Q: The target is a bacterial DUF4304 domain-containing protein, with this sequence: MQTIPFSDKEVELAHQLHDKGIYWRPKSSDWFIDLSNLRVLYNGEYEQSVSLCLVLDEDGRSFSYLELIIDGEENGNRMKRSTSYTDKDKMANLIWLPAIKDCIDAVERNGDYTFISLEKIDNSYKTSIKDKSSDKIISCLADTELESFYSAIISL

The starting minibinder is: PPGFDPDAYLVDLREAKAWIDEAIPNAERQNGAKLQVIRDNIEILIEALEEGDMDDEDIELADKIIKAVLEMVREERRQ

A: The structures and binding effects that follow may be plausible, but all are computed, not measured.

Q: What does Arg29→His do in the binder's second helix?

A: Arg29 forms a salt bridge with target Glu10 and a hydrogen bond to the backbone of target Pro5. With histidine, the candidate ranks about the same, so the starting sequence remains the working design. His29 rests against Pro5, while binder Gln30 takes over the hydrogen bond, which may offset the lost salt bridge.

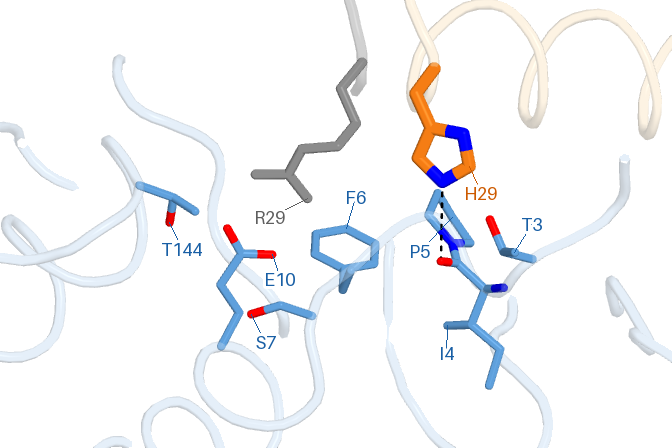
Arg29→His, with the old side chain gray, the new one orange, and target residues including Pro5 and Glu10 blue. Only one of the repeated predictions is pictured each time, with dashes for its possible hydrogen bonds; the text follows the consensus of the predictions, so the two can differ.

Q: And Ala68→Ser, in the third helix?

A: Ala68 sits against target Leu54. Predicted affinity is essentially unchanged, and alanine stays. Serine only grazes target Leu54 and Val55. Binder Ile65 loses Leu54 while binder Ala33 gains target Trp31, possibly an even trade.

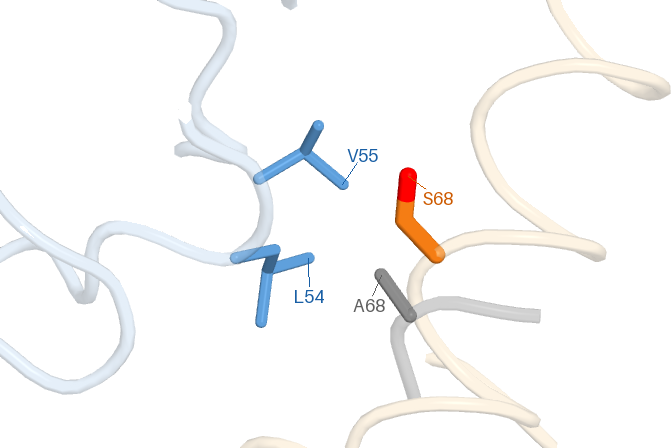
Ala68→Ser beside target Leu54 and Val55.

Q: What about Arg29→Ile, replacing the arginine that links to target Pro5 and Glu10?

A: This candidate ranks lower and is dropped. It has no reliably modelled placement, so its contacts are unknown. Isoleucine's side chain can make neither of arginine's polar bonds, and perhaps nothing compensates as it seems to with histidine.

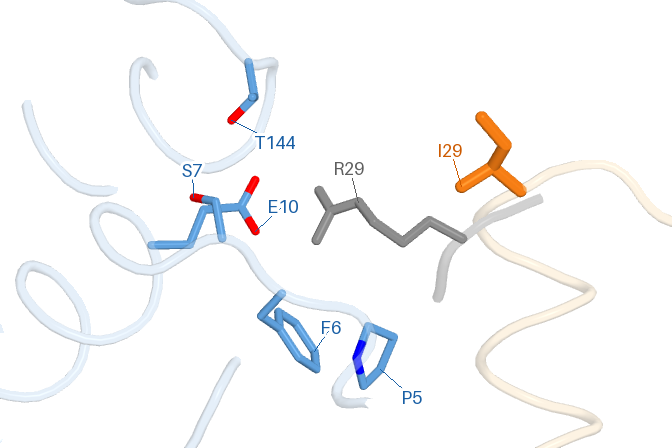
Arg29→Ile near target Pro5, Phe6 and Glu10.

Q: How does Arg29→Gln fare, facing the same partners?

A: Predicted affinity falls, so arginine stays. Again the pose is too uncertain to read. Since histidine is tolerated and glutamine is not, polarity alone seems insufficient here, and shape may matter too.

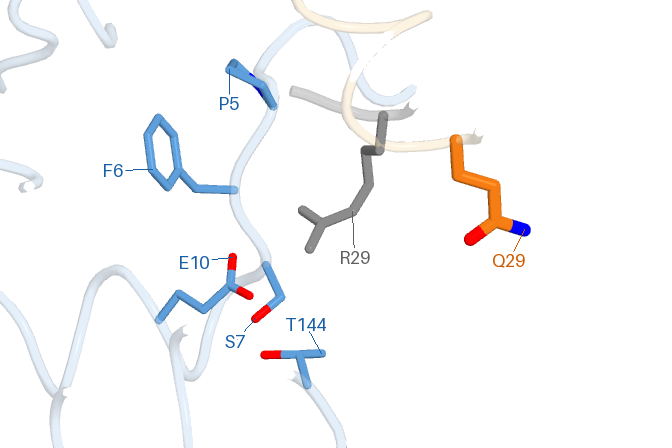
Arg29→Gln near target Pro5, Ser7 and Glu10.

Q: What happens with Ile44→Leu?

A: Ile44, in the second helix, lies against target Arg78 and Met79. The candidate is about level with the working design and is not adopted. Leucine keeps Met79 and touches target Asn77 in place of Arg78, suggesting that either hydrophobic shape serves at this spot.

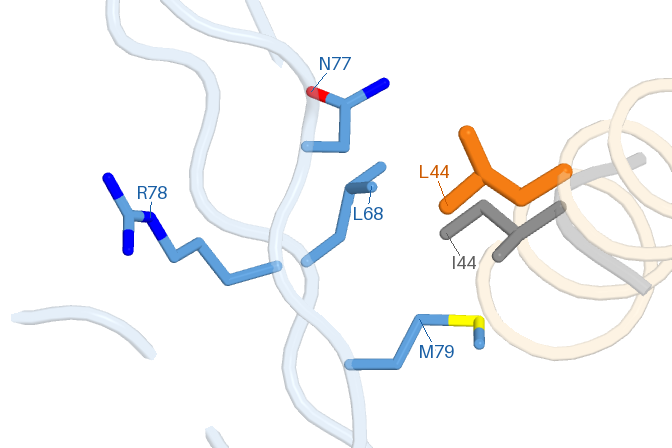
Ile44→Leu with target Asn77, Arg78 and Met79.

Q: And Leu35→Tyr, in the same helix?

A: Leu35 has no consistent contact with the target. Predicted affinity rises sharply, and this becomes the working design. Tyrosine has no lasting target contact either, but the binder shifts. Its Gln30 gains a backbone hydrogen bond to target Trp31, and its Arg29 settles against target Pro5.

There are apparent costs: binder Val37, Asn41 and Leu61 lose target Trp31, Leu66 and Arg81, respectively, and binder Glu28 approaches the like-charged target Glu145. Tyrosine probably acts indirectly by favoring the new pose, though the contacts do not show how.

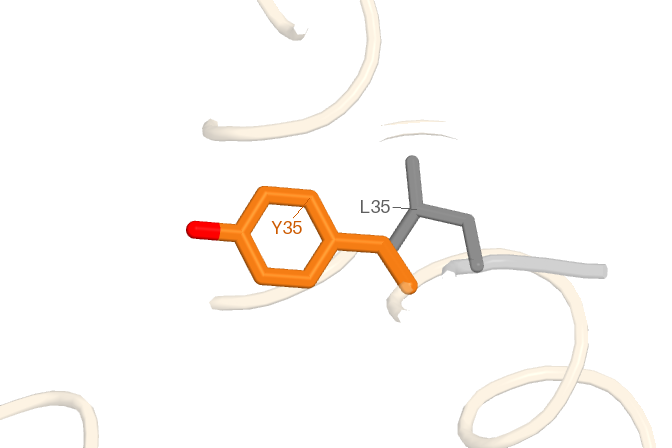
Leu35→Tyr, with no target residue close enough to draw.

Q: With Tyr35 in place, what does Gln36→Lys do next door?

A: Gln36 also lacks a regular target partner. The candidate underperforms badly in silico and is set aside. Lysine finds no partner either, yet binder Gln30 loses its bond to target Trp31. Salt bridges from binder Lys64 to target Asp57 and from binder Lys67 to target Glu58 also disappear. New hydrogen bonds to target Ser29 and Ser64 apparently cannot make up for these indirect losses.

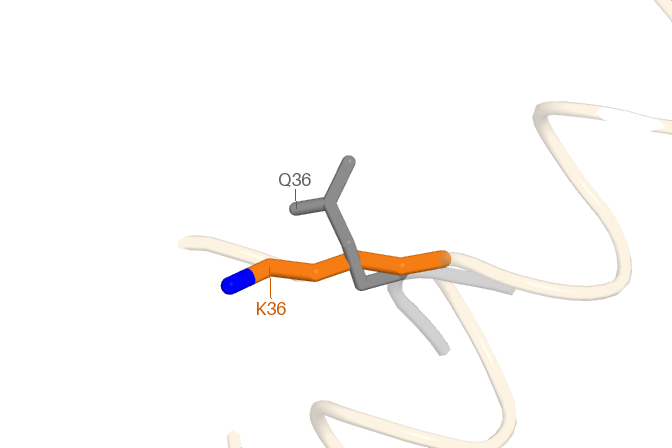
Gln36→Lys, with no target residue within drawing range.

Q: What about Leu61→Ile, in the third helix?

A: In the working design, Leu61 leans on target Met79. Predicted affinity decreases steeply, so leucine stays. Isoleucine makes no stable target contact, and the hydrogen bonds from binder Gln30 to target Trp31 and from binder Asn41 to target Asn77 are lost. Branching closer to the backbone may keep it from meeting Met79 as leucine does.

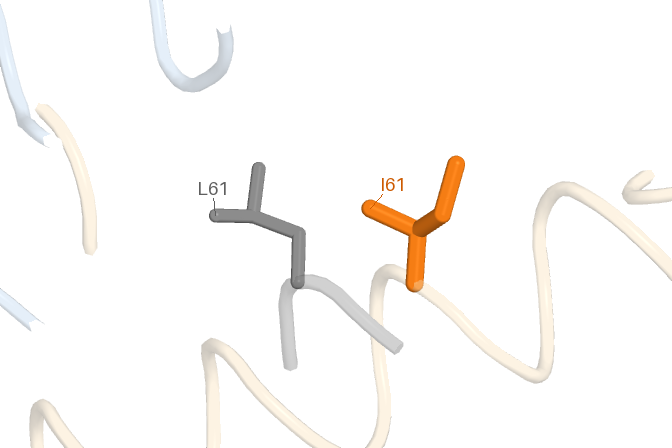
Leu61→Ile, with the old binder laid onto the new pose and no target residue near enough to show.

Q: And Leu61→Asn, putting an amide where leucine meets target Met79?

A: It is far inferior by the score and is discarded. Asn61 has no steady partner, the binder moves, and the same hydrogen bonds vanish. Asparagine resembles leucine in outline, but its polar end is probably a poor match for methionine.

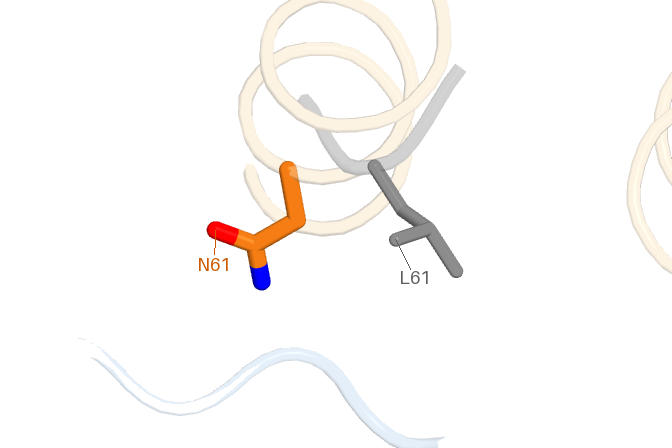
Leu61→Asn, with the old binder overlaid on the new pose and no target residue in range.

Q: How about Leu61→Ala at that same Met79 contact?

A: The candidate ranks much lower, leaving the working design as it is. Alanine loses the contact, the pose shifts, and the bonds to target Trp31 and Asn77 go again. A methyl group is nonpolar but presumably too short.

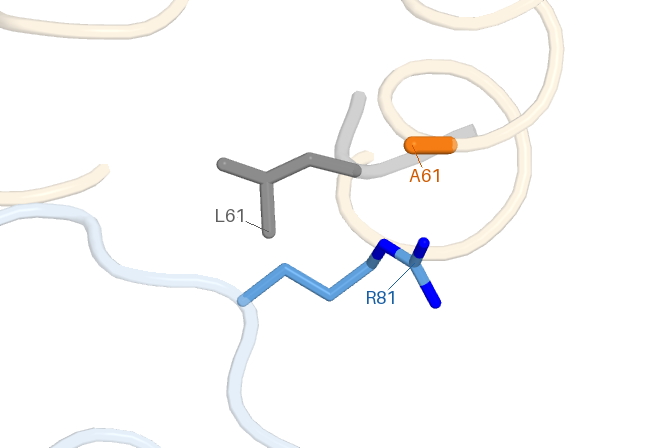
Leu61→Ala near target Arg81, with the old binder laid onto the new pose.

Q: What does Met72→Phe do farther along that helix?

A: Met72 touches target Ser29. Predicted affinity falls a long way, and methionine is retained. The ring only brushes Ser29, and the binder repositions, gaining contact with target Leu66 but losing its bonds to target Trp31 and Asn77. A rigid ring may not fit where a flexible chain does.

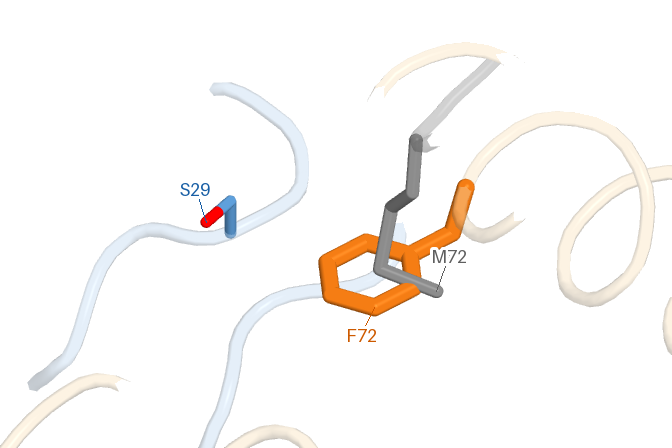
Met72→Phe beside target Ser29, with the old binder superimposed on the new pose.

Q: And Ile38→Val, in the second helix?

A: Ile38 rests on target Leu52. Valine underperforms by a wide margin in silico and is not kept. It makes only glancing contact with target Leu52 and Leu66, and in the shifted pose binder Gln30 loses its bond to target Trp31. Isoleucine's extra carbon seems necessary to seat the helix on this hydrophobic surface.

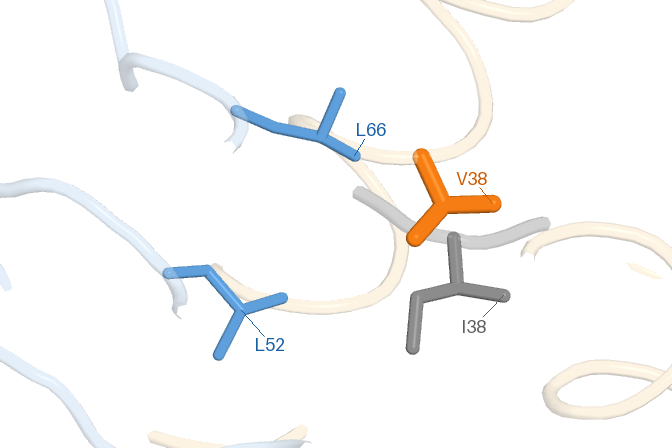
Ile38→Val with target Leu52 and Leu66.

Q: What happens with Met72→Ser, at the contact with target Ser29?

A: There is a large decrease in predicted affinity, so Met72 stays. No dependable pose emerges, which leaves the reason tentative. Taken with phenylalanine, the result suggests that this position needs both reach and flexibility.

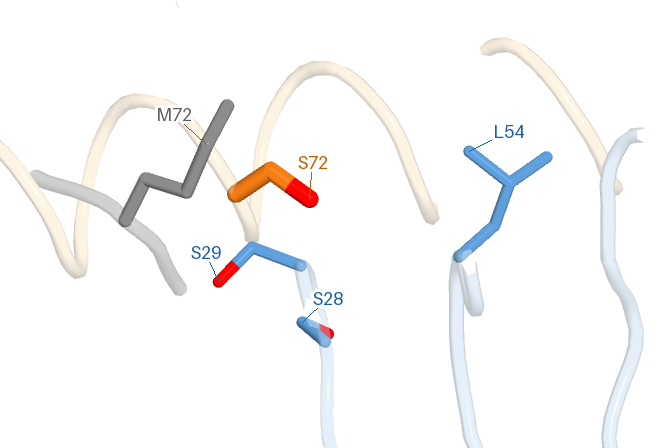
Met72→Ser laid onto the earlier design's pose, near target Ser28, Ser29 and Leu54.

Q: How does Leu61→Tyr compare with leucine against target Met79?

A: It ranks far lower and is rejected. Tyrosine touches target Lys80 instead, the pose moves, and the backbone bond to target Trp31 is lost. None of the replacements at binder position 61 keeps its Met79 contact, so leucine's particular size, shape and nonpolar character seem to matter together.

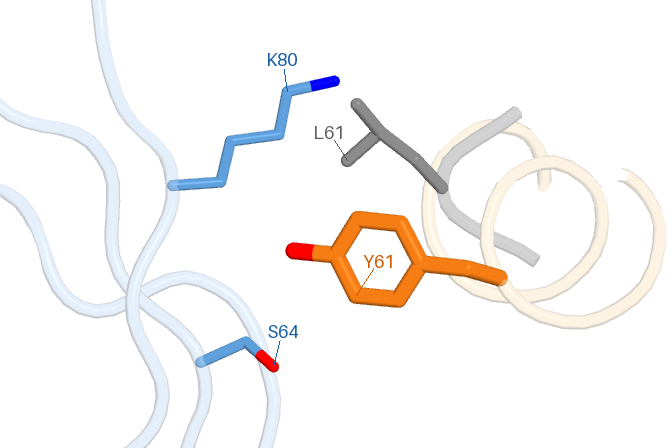
Leu61→Tyr near target Ser64 and Lys80, with the old binder laid onto the new pose.

Q: What about the neighboring change, Glu60→Ile?

A: Glu60 lies along target Met79 and forms a salt bridge with target Arg81. By the score, the candidate is markedly inferior, so glutamate remains. Isoleucine holds neither contact. Binder Leu61 and Lys64 also come away from Met79, and binder Asn41 loses its bond to target Asn77. Glutamate may help position this stretch of helix in a way that added hydrophobicity cannot.

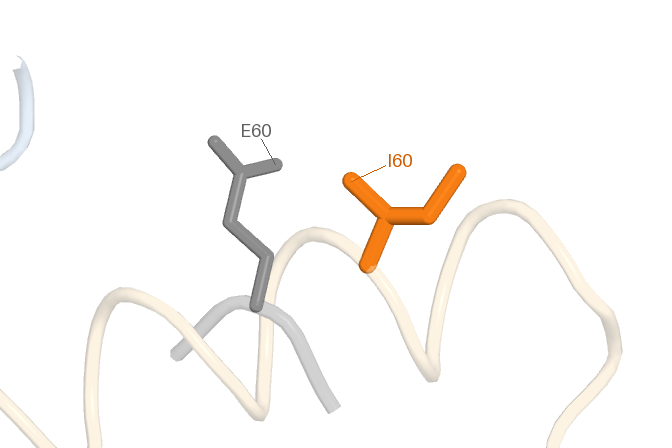
Glu60→Ile, with the old binder overlaid on the new pose and no target residue close enough to draw.

Q: And Lys34→Ala, in the second helix?

A: Lys34 contacts target Ser29, Trp31 and Leu52. Predicted affinity increases, and Ala34 joins Tyr35 in the working design. Alanine touches the same residues, binder Val37 gains Leu52, and binder Glu28 is no longer close to target Glu145. Binder Ala33 and Met72 do lose Trp31 and Ser29, respectively. A methyl group may be enough for this largely hydrophobic patch, sparing the cost of confining a long, charged side chain.

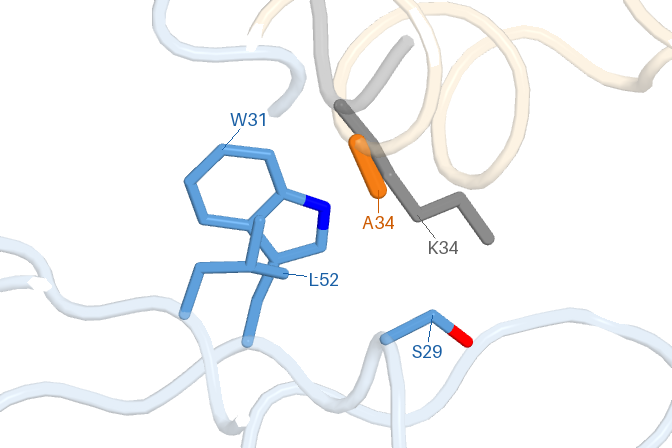
Lys34→Ala against target Ser29, Trp31 and Leu52.

Q: What does the charge reversal Lys64→Asp do?

A: Lys64, in the third helix, touches target Val55 and Ser64 and pairs with target Asp57. The ranking hardly moves, and lysine is kept. Aspartate contacts target Leu54 and Val55, hydrogen-bonds to target Ser64 and forms a salt bridge with target Arg81, while binder Lys67 loses its bridge to target Glu58. With both charges available nearby on the target, one set of pairings apparently substitutes for another.

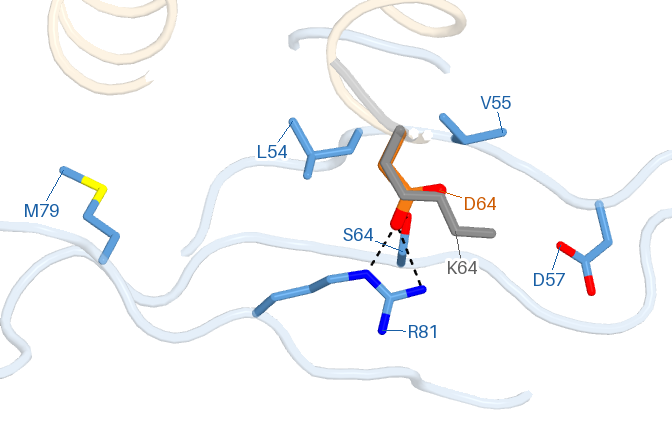
Lys64→Asp among target Leu54, Val55, Asp57, Ser64 and Arg81.

Q: How about Pro1→Asn?

A: Pro1 sits in the binder's opening loop, without a persistent target contact. Predicted affinity holds about steady, and the change is not carried forward. Asparagine has no partner either, which probably explains the indifference.

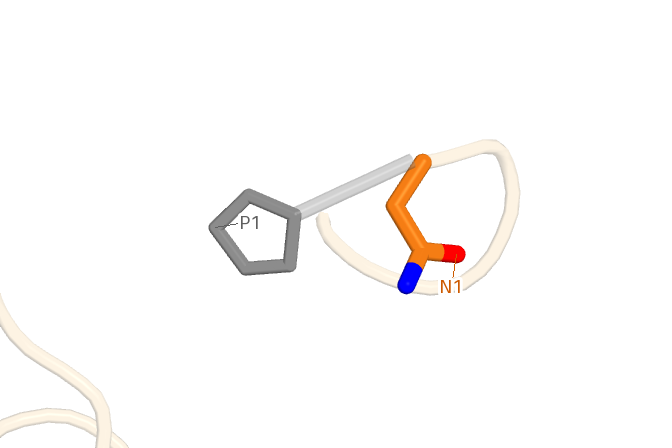
Pro1→Asn, with the old binder laid onto the new pose and no target residue nearby.

Q: Which design comes out best overall?

A: The one carrying Lys34→Ala/Leu35→Tyr, which far outperforms the start in silico and has a confidently predicted interface. Its sequence is: PPGFDPDAYLVDLREAKAWIDEAIPNAERQNGAAYQVIRDNIEILIEALEEGDMDDEDIELADKIIKAVLEMVREERRQ

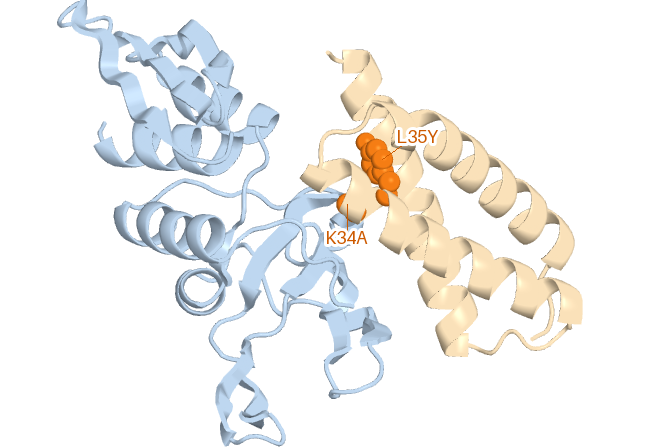
The whole final complex, with the target pale blue, the binder pale orange and the side chains of Lys34→Ala/Leu35→Tyr as orange spheres.

Q: So what does this target want from a binder?

A: The predictions favor two helices fitted closely over the target's strand residues Trp31, Leu52, Leu54 and Met79. On the binder, that means a small alanine at 34, isoleucine at 38 and leucine at 61, supported by Val37, Ile65 and Ala68, with a long, flexible methionine at 72. They also favor tyrosine at 35 and glutamine over lysine at 36, although neither position has a steady target contact.

Around that core, the favored pose has hydrogen bonds from binder Gln30, Asn41 and Glu71 to target Trp31, Asn77 and Ser28, respectively. The backbone bond to Trp31 appears with the large gain and disappears in most of the large losses. Binder Arg29, Lys64 and Lys67 pair with target Glu10, Asp57 and Glu58, and binder Glu60 lies on target Met79. There is some latitude, since histidine at 29, leucine at 44, aspartate at 64 and serine at 68 are each about neutral where tried.

The predictions argue against isoleucine or glutamine at binder position 29, shortening 38, isoleucine at 60, reshaping 61, and a ring or a short polar side chain at 72. Even conservative swaps at 38 and 61 carry a large predicted cost, so exact fit appears to count for more than hydrophobicity alone.